# Mutating a nanobody against a DUF2267 domain-containing protein

The target is a DUF2267 domain-containing protein from Actinomycetota: MRYQELLDEVRRAGVPEPVEVTVSAVLTALGEELPSGTAGYLAPNLPTEVGSRVRRRRPSDDEGAHMDRSRFLYRVAQRGGCEPDEAGERVRTVLTAVAHGVPDAVMVDVAVAVPEDLLDLIPAPPGRI

The starting nanobody, numbered sequentially rather than by an antibody scheme: EVQLVESGGGLVQAGGSLRLSCAASGSIGSVKLSRWYRQAPGKQRELVASITSSGRITYVDSVKGRFTISRDNAENTLYLQMNSLKPEDTAVYYCWDLYSGSIPRDYWGQGTQVTVSS

Co-folded model of the target and the binder:
């Protein structure tokens, strides 16, 4: 998918500027929650400008950090410059735009790989209705 | 392969109730996540409710307290109990299942029309 097409879709959905910051915040936080194999499958399907964001790993020595929904949304909010109660909608918006531009099989793999606490944030692939 | 078939839609007066069913045929995998979506004419498809295999449930705000999602795993059937229906609930309702396993797959139903008259 093309970077400007991703940004334009997120912008059309009402995400405030700079949209690039929001997209980066979401994809970095998602990559930290994905197994490396799943991140490696997702990254080549993303624009070059953001593909490395999903390969980001959390430090192996984190002090009991949990992958719960609240911690995930806090990281998105902090990186994206928004309130935590806004972060969920930004995650859904960015990932919906990603789902439109990647093969359905890629989004299926993401959805099965994320912790259950995060599943409500993961869009269904667009499908073949 | 798996097919998802919705039923239970129809025409109902405002304040009424409907129960939607989504039956999976040919399913042998483990369901990780099930959802109901709806799409009104000229609008984008929107999430209505989700249920995970562990029973974690989420609703969109506009239906909280009125709609109840549930799943019968023995019958491979997803339900949406819709109470206190409003004209704004008029849409085609779609079910969606995510199956985990060695080859993960998702499936969409074909949709069932719900029309709520004033």
């Amino acid at each position: 998918m093309r970077y400007q097409e991703l940004l334009d879709e997120v912008r059309r959905a009402g995400v405030p500027e700079p949209v690039e910051v929001t997209v980066s915040a979401v994809l970095t936080a998602l990559g930290e929650e994905l197994p490396s194999g799943t991140a490696g499958y997702l990254a080549p399907n993303l624009p070059t400008e953001v593909g490395s964001r999903v390969r980001r790993r959390r430090p192996s020595d984190d002090e009991g950090a949990h992958m719960d929904r609240s911690r995930f949304l806090y990281r998105v909010a902090q990186r994206g410059g928004c309130e935590p109660d806004e972060a969920g909608e930004r995650v859904r918006t960015v990932l919906t735009a990603v789902a439109h531009g990647v093969p359905d099989a890629v989004m299926v793999d993401v959805a099965v790989a994320v912790p259950e606490d995060l599943l409500d944030l993961i869009p269904a692939p667009p499908g073949r209705i | 392969e798996v097919q998802l078939v919705e039923s239970g839609g129809g025409l109902v007066q405002a304040g009424g109730s409907l129960r939607l069913s989504c039956a999976a045929s040919g399913s042998i995998g483990s369901v990780k996540l099930s959802r109901w979506y709806r799409q009104a004419p000229g609008k984008q498809r929107e999430l209505v409710a989700s249920i995970t295999s562990s029973g974690r449930i989420t609703y969109v705000d506009s239906v909280k307290g009125r709609f109840t999602i549930s799943r019968d795993n023995a019958e491979n059937t997803l339900y949406l109990q819709m109470n206190s229906l409003k004209p704004e609930d008029t849409a085609v309702y779609y079910c969606w299942d995510l199956y985990s396993g060695s080859i993960p797959r998702d499936y969409w139903g074909q949709g069932t029309q719900v029309t709520v008259s004033s």

Every structure and outcome here is a computed prediction, untested by experiment.

## The binder's CDR loops

In the binder, Ser54 hydrogen-bonds to target Glu116, and Arg56 lies against target Asp117 near the like-charged Arg69. Binder Leu98 meets target Ala111 and Val112, and binder Asp106 meets target Val108 and Pro125. How does binding shift, if at all, with S54D, R56K, L98I and D106N?

Predicted binding shifts sharply downward, and the variant finds no reliable pose. Asp54 may repel target Glu116, though no single mutation can be blamed. The starting design remains the reference, the best so far.

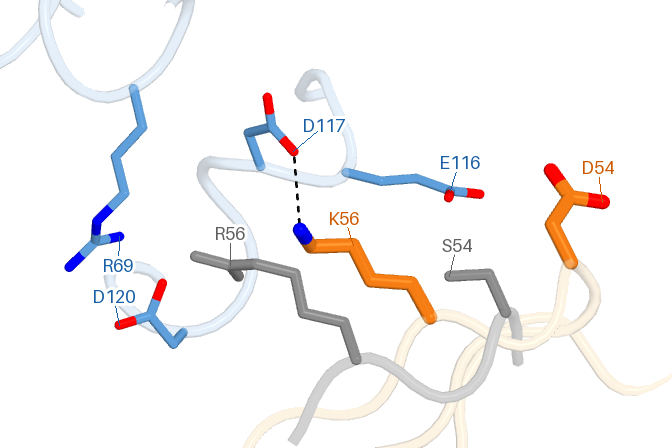
R56K and S54D near target Arg69, Glu116, Asp117 and Asp120, with old side chains gray, new ones orange and target residues blue. Each close-up shows one of several predicted models, with close polar atoms joined by dashes; the text follows the consensus of the predictions, so the two can differ.

Binder Lys32 touches target Val112 and Leu119 and hydrogen-bonds to the Val112 backbone. Binder Arg35 bonds to the backbone of target Leu119 and Ile122. Do K32R and R35A affect binding?

They seem to: predicted binding improves, and both enter the reference. Arg32 bonds to the backbone of target Ala111, Val112 and Val114, while Ala35 has no lasting contact. The pose shifts: binder Leu33 moves from target Leu119 to Ala124, binder Tyr37 gains a bond to the target's Pro125 backbone, and binder Thr52 loses its bond to target Glu116. Arginine can reach several carbonyls at once, which may suit this helix end, but the smaller Ala35 could also contribute.

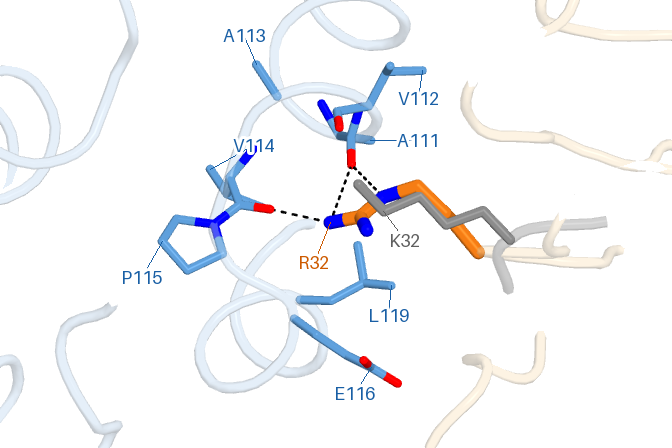
K32R beside target Ala111, Val112, Val114 and Leu119.

Binder Leu33 now rests against target Ala124. Does L33F hurt binding?

No, it is predicted to help, and Phe33 joins the reference. The ring spans target Ile122, Pro123 and Ala124, probably covering more of this nonpolar loop than leucine does.

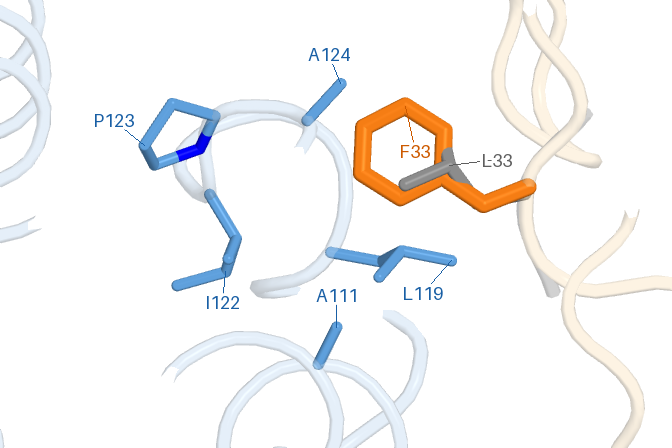
L33F beside target Ile122, Pro123 and Ala124.

## CDR2 and its neighboring loops

Binder Phe33 covers that target loop. The binder's Tyr99 grazes target Val112, its Arg105 leans on the same valine, and its Asp106 touches target Val108. Can a variant with F33Y, Y99Q, R105L and D106N out-bind the reference?

No, it falls far short in the prediction. Tyr33 leaves the loop for target Leu119, Gln99 makes no consistent contact, Leu105 only brushes target Val108, and Asn106 keeps its contact there. Binder Arg56 trades contact with target Arg92 for a salt bridge to Asp120, but also approaches the positive Arg69. Thinner coverage of target Val112 may matter, though the causes cannot be separated.

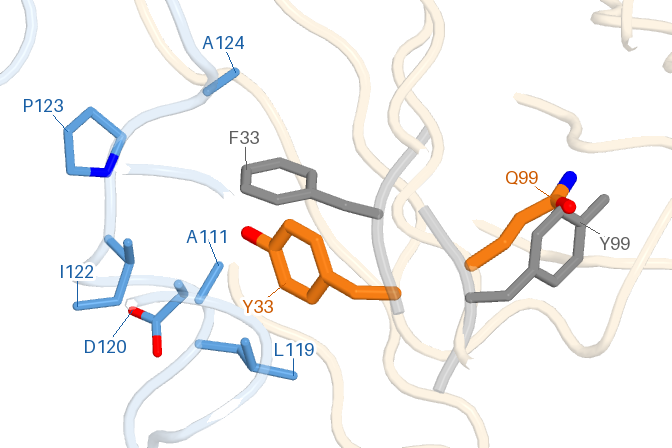
F33Y and Y99Q, shown with target Ala111, Leu119, Ile122, Pro123 and Ala124.

Binder Thr52 sits against target Leu119, and binder Arg105 against target Val112. Could T52S and R105S give a tighter hold?

No, the modelled hold is far looser, with no dependable pose. Both serines remove carbon from nonpolar contacts, a possible cost that cannot be assigned to either alone.

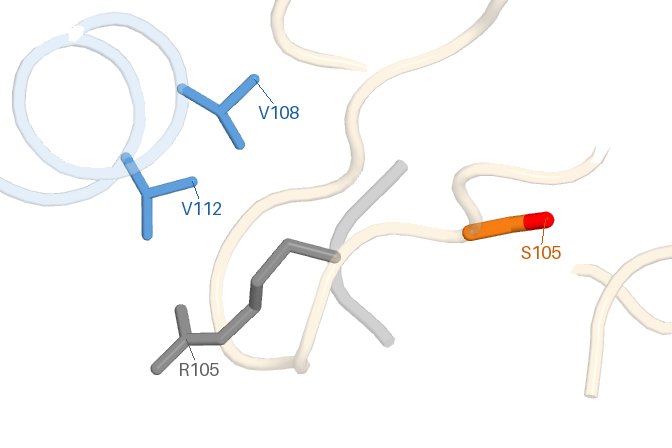
R105S near target Val108 and Val112, with the variant laid onto the earlier design's pose.

Binder Phe33 touches target Ile122 through Ala124, and binder Arg56 touches target Asp120 and the like-charged Arg92. The binder's Thr58 has no regular partner, while its Arg105 meets target Val112. Which way does binding move with F33I, R56Y, T58S and R105G?

It moves upward in the prediction, and all four enter the reference. Tyr56 keeps both target neighbors and hydrogen-bonds to Arg92, plausibly replacing repulsion with attraction. Ile33 settles against target Leu119, which binder Thr52 leaves. Ser58 stays uninvolved, and Gly105 skims target Val108 and Val112. No mutation earns the credit alone, but neither the ring at 33 nor the long side chain at 105 appears essential.

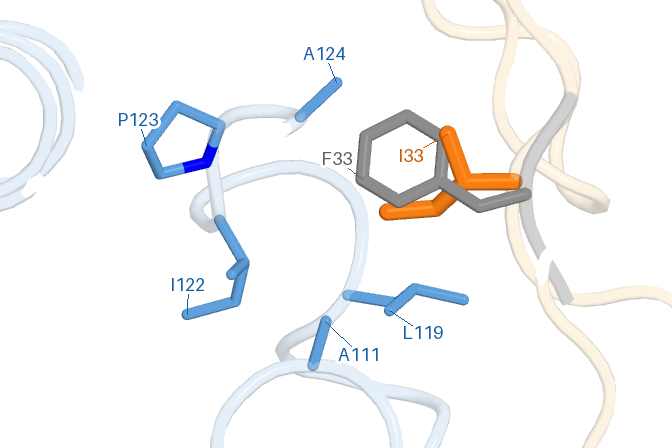
F33I with target Leu119, Ile122, Pro123 and Ala124.

Binder Ser53 lightly touches target Glu116 and Leu119. Does S53R affect binding?

It doesn't appear to: predicted binding is about the same, and the reference keeps serine. Arg53 does lie against target Glu116 and form a salt bridge. Shedding water and immobilizing a flexible side chain may cost as much as the charge pair returns.

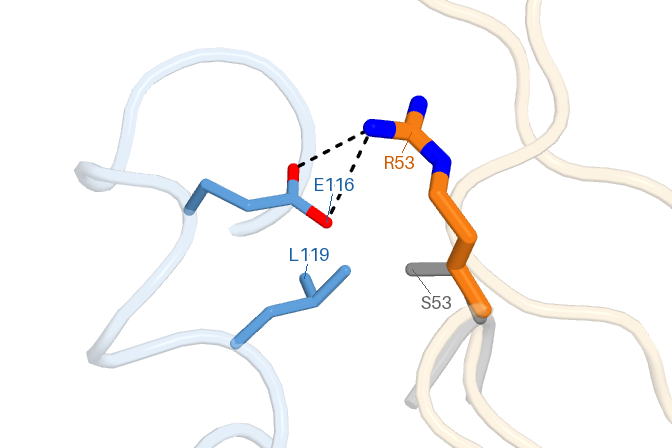
S53R beside target Glu116 and Leu119.

## CDR3, CDR1 and the target's nonpolar surface

Binder Leu98 nestles against target Ala111 and Val112. Does L98W hurt binding?

Yes, it badly hurts predicted binding, and no trustworthy pose emerges. Tryptophan is also hydrophobic, so the likely problem is shape: its rigid double ring may not fit where leucine meets the helix.

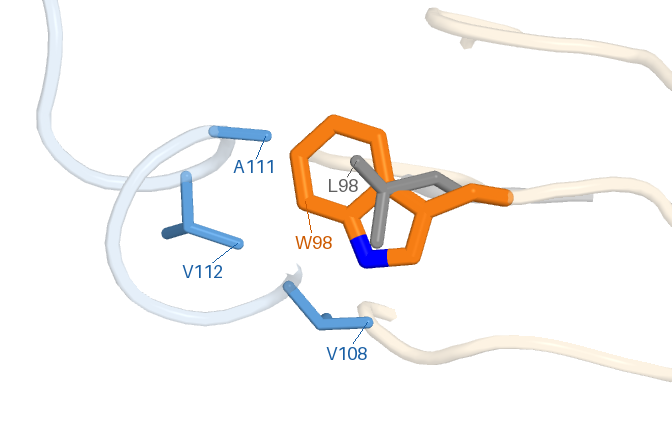
L98W beside target Val108, Ala111 and Val112.

Binder Asp106 lies against target Val108. Can D106L out-bind the reference?

No, it is predicted to fall far short. Despite its nonpolar neighbor, Leu106 makes only a glancing contact with target Val108. Elsewhere, binder Tyr37 loses target Pro126, and binder Arg45 loses its bond to the target's Gly127 backbone. Aspartate may help hold CDR3 in shape, though the contacts do not establish this.

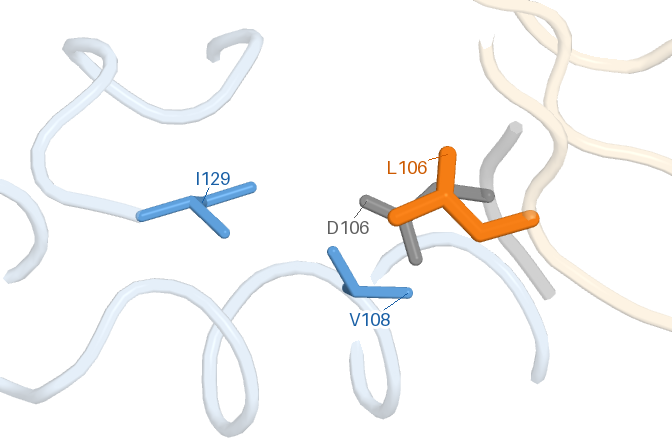
D106L with target Val108 and Ile129.

Binder Arg32 bonds to the backbone of target Ala111 and Val114, and binder Tyr56 to target Arg92. Binder Leu98 contacts target Ala111 and Val112, while binder Gly105 skims target Val108 and Val112. Could R32K, Y56I, L98F and G105Q tighten the hold?

No, the computed hold is much looser, and the binder has no convincing placement. Lysine offers fewer hydrogen bonds than arginine, isoleucine lacks tyrosine's hydroxyl, and phenylalanine may crowd the helix. Any of the four mutations could contribute.

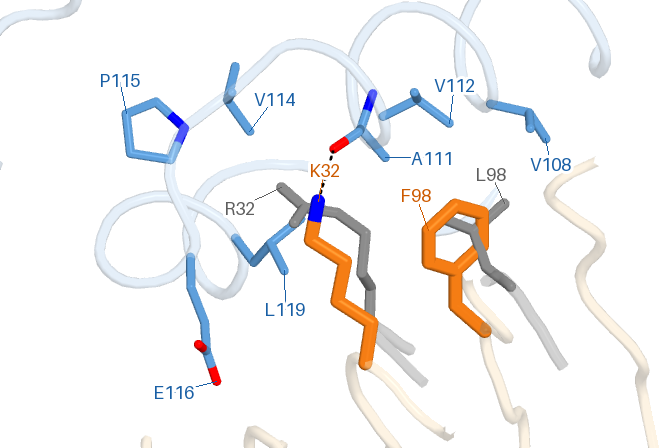
R32K and L98F near target Ala111, Val112, Val114 and Leu119.

Binder Ile33 rests against target Leu119, and binder Ser50 just reaches target Ala124. How does binding shift with I33L and S50N?

It shifts downward in the prediction. Both Leu33 and Asn50 contact target Ala124, and position 33 lets go of target Leu119. Leucine also lost to phenylalanine earlier, so it may fit this spot less well, although Asn50 could share responsibility.

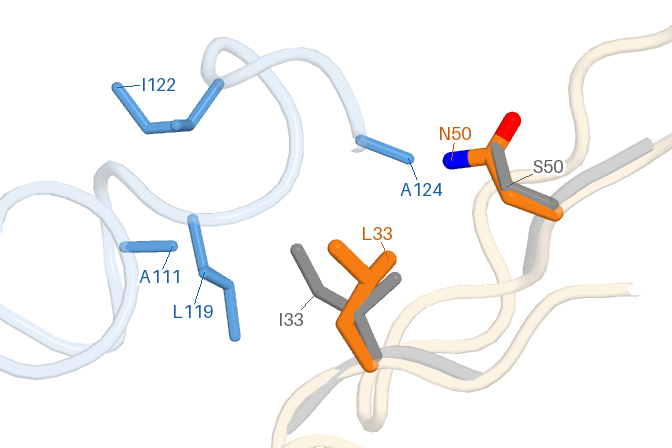
I33L and S50N near target Leu119, Ile122 and Ala124.

Binder Arg32 grips the target backbone at Ala111 and Val114, and binder Leu98 touches target Ala111 and Val112. Binder Ser53 brushes target Glu116 and Leu119, as binder Gly105 does target Val108 and Val112. Do R32Y, S53G, L98Q and G105H affect binding?

They seem to: predicted binding weakens greatly, leaving no credible pose. Tyrosine cannot reproduce arginine's spread of bonds, and glutamine brings a polar group to a nonpolar patch. Both are plausible causes, but neither is isolated.

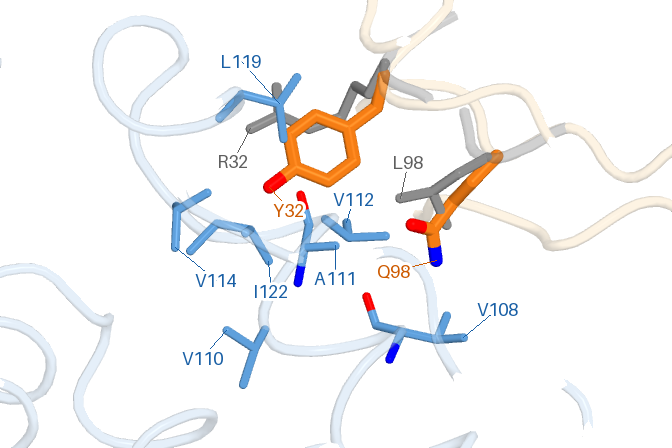
R32Y and L98Q near target Ala111, Val112, Val114 and Leu119, with the variant laid onto the earlier design's pose.

Binder Thr52 now touches target Asp120, while binder Leu98 meets target Ala111 and Val112. Do T52P and L98M hurt binding?

Yes, the predicted loss is large. Yet Pro52 adds target Leu119 to its contacts, Met98 adds target Val108, and binder Trp108 reaches target Gly127. Binder Tyr56 exchanges its bond to target Arg92 for a backbone bond to Asp120. Proline may distort CDR2, or flexible methionine may fit less snugly; the added contacts alone do not explain the result.

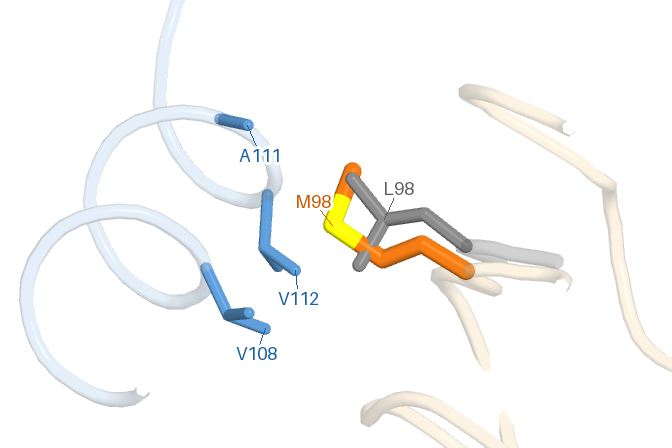
L98M beside target Val108, Ala111 and Val112.

## Around binder position 56

Binder Arg32 bonds to the backbone of target Ala111 and Val114, and binder Tyr56 to target Arg92. Binder Ser54 grazes target Asp120, and binder Gly105 grazes target Val108 and Val112. Can R32G, S54Y, Y56S and G105S together out-bind the reference?

No, the variant falls far behind in the prediction, without a settled pose. Shortening both 32 and 56 probably removes two hydrogen-bonding anchors, though the other mutations may matter too.

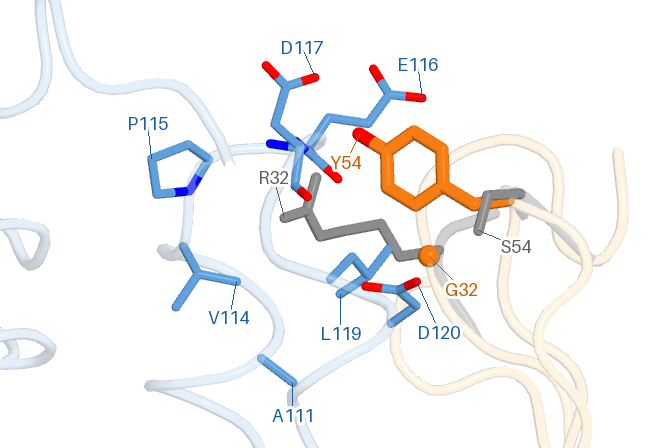
R32G and S54Y near target Ala111, Val114, Leu119 and Asp120, with the variant laid onto the earlier design's pose.

Binder Tyr56 lies against target Arg92 and Asp120, hydrogen-bonding to the arginine. Could Y56D give a tighter hold?

No, the expected hold is far looser. The binder adopts a different pose, in which Asp56 has no stable target partner. Aspartate might complement target Arg92, but it probably lacks the ring's reach and may be repelled by target Asp120.

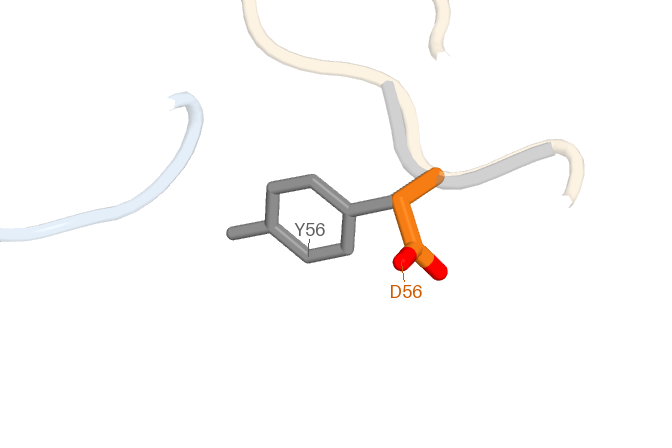
Y56D, with the old binder laid onto the new pose and no target residue close enough to draw.

Binder Tyr56 has those same partners, and binder Tyr99 lightly touches target Val112. What happens to binding with Y56R and Y99T?

Predicted binding drops steeply. Arg56 still meets target Arg92 and Asp120, but like-charge proximity replaces the hydrogen bond. Thr99 keeps a faint contact with target Val112. Repulsion is a reasonable suspect, although losing the Tyr99 ring may also count.

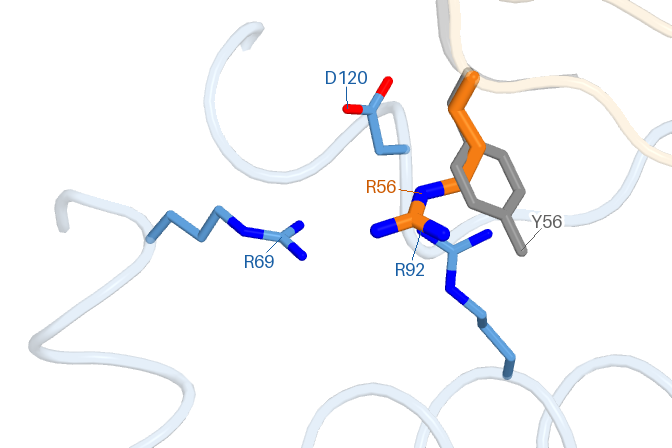
Y56R near target Arg69, Arg92 and Asp120.

## What the target wants

The best design carries K32R, L33I, R35A, R56Y, T58S and R105G. Its interface is modelled with confidence, and its predicted binding is far better than that of the starting nanobody.

Its sequence is: EVQLVESGGGLVQAGGSLRLSCAASGSIGSVRISAWYRQAPGKQRELVASITSSGYISYVDSVKGRFTISRDNAENTLYLQMNSLKPEDTAVYYCWDLYSGSIPGDYWGQGTQVTVSS

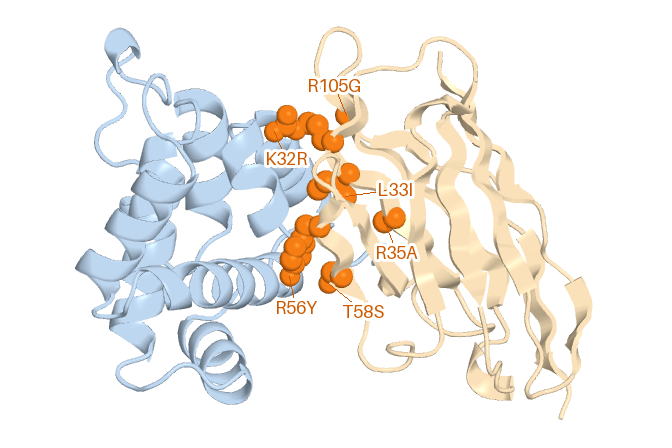
The final complex, with the target pale blue, the binder pale orange and side chains that differ from the start as orange spheres.

The predictions favor arginine at binder position 32, bonding to the backbone of target Ala111 and Val114, and a well-fitted hydrophobe at 33, here isoleucine against target Leu119. They favor neutral tyrosine at 56, against the oppositely charged target Arg92 and Asp120, with binder Thr52 also touching Asp120. Support for Arg32, Ile33 and Ala35 comes only from combined mutations.

In CDR3, they favor keeping Leu98 against target Ala111 and Val112, and Asp106 beside target Val108. Binder Tyr37, Arg45, Leu47 and Trp96, never mutated here, hold the target's tail from Ala124 to Ile129 through nonpolar contacts and bonds to its backbone.

They argue against tryptophan at binder position 98, leucine at 106 and aspartate at 56. More tentatively, they discourage arginine at 56 and any replacement of Arg32, Thr52 or Leu98. An extra salt bridge or a wider set of contacts is not in itself enough to improve predicted binding.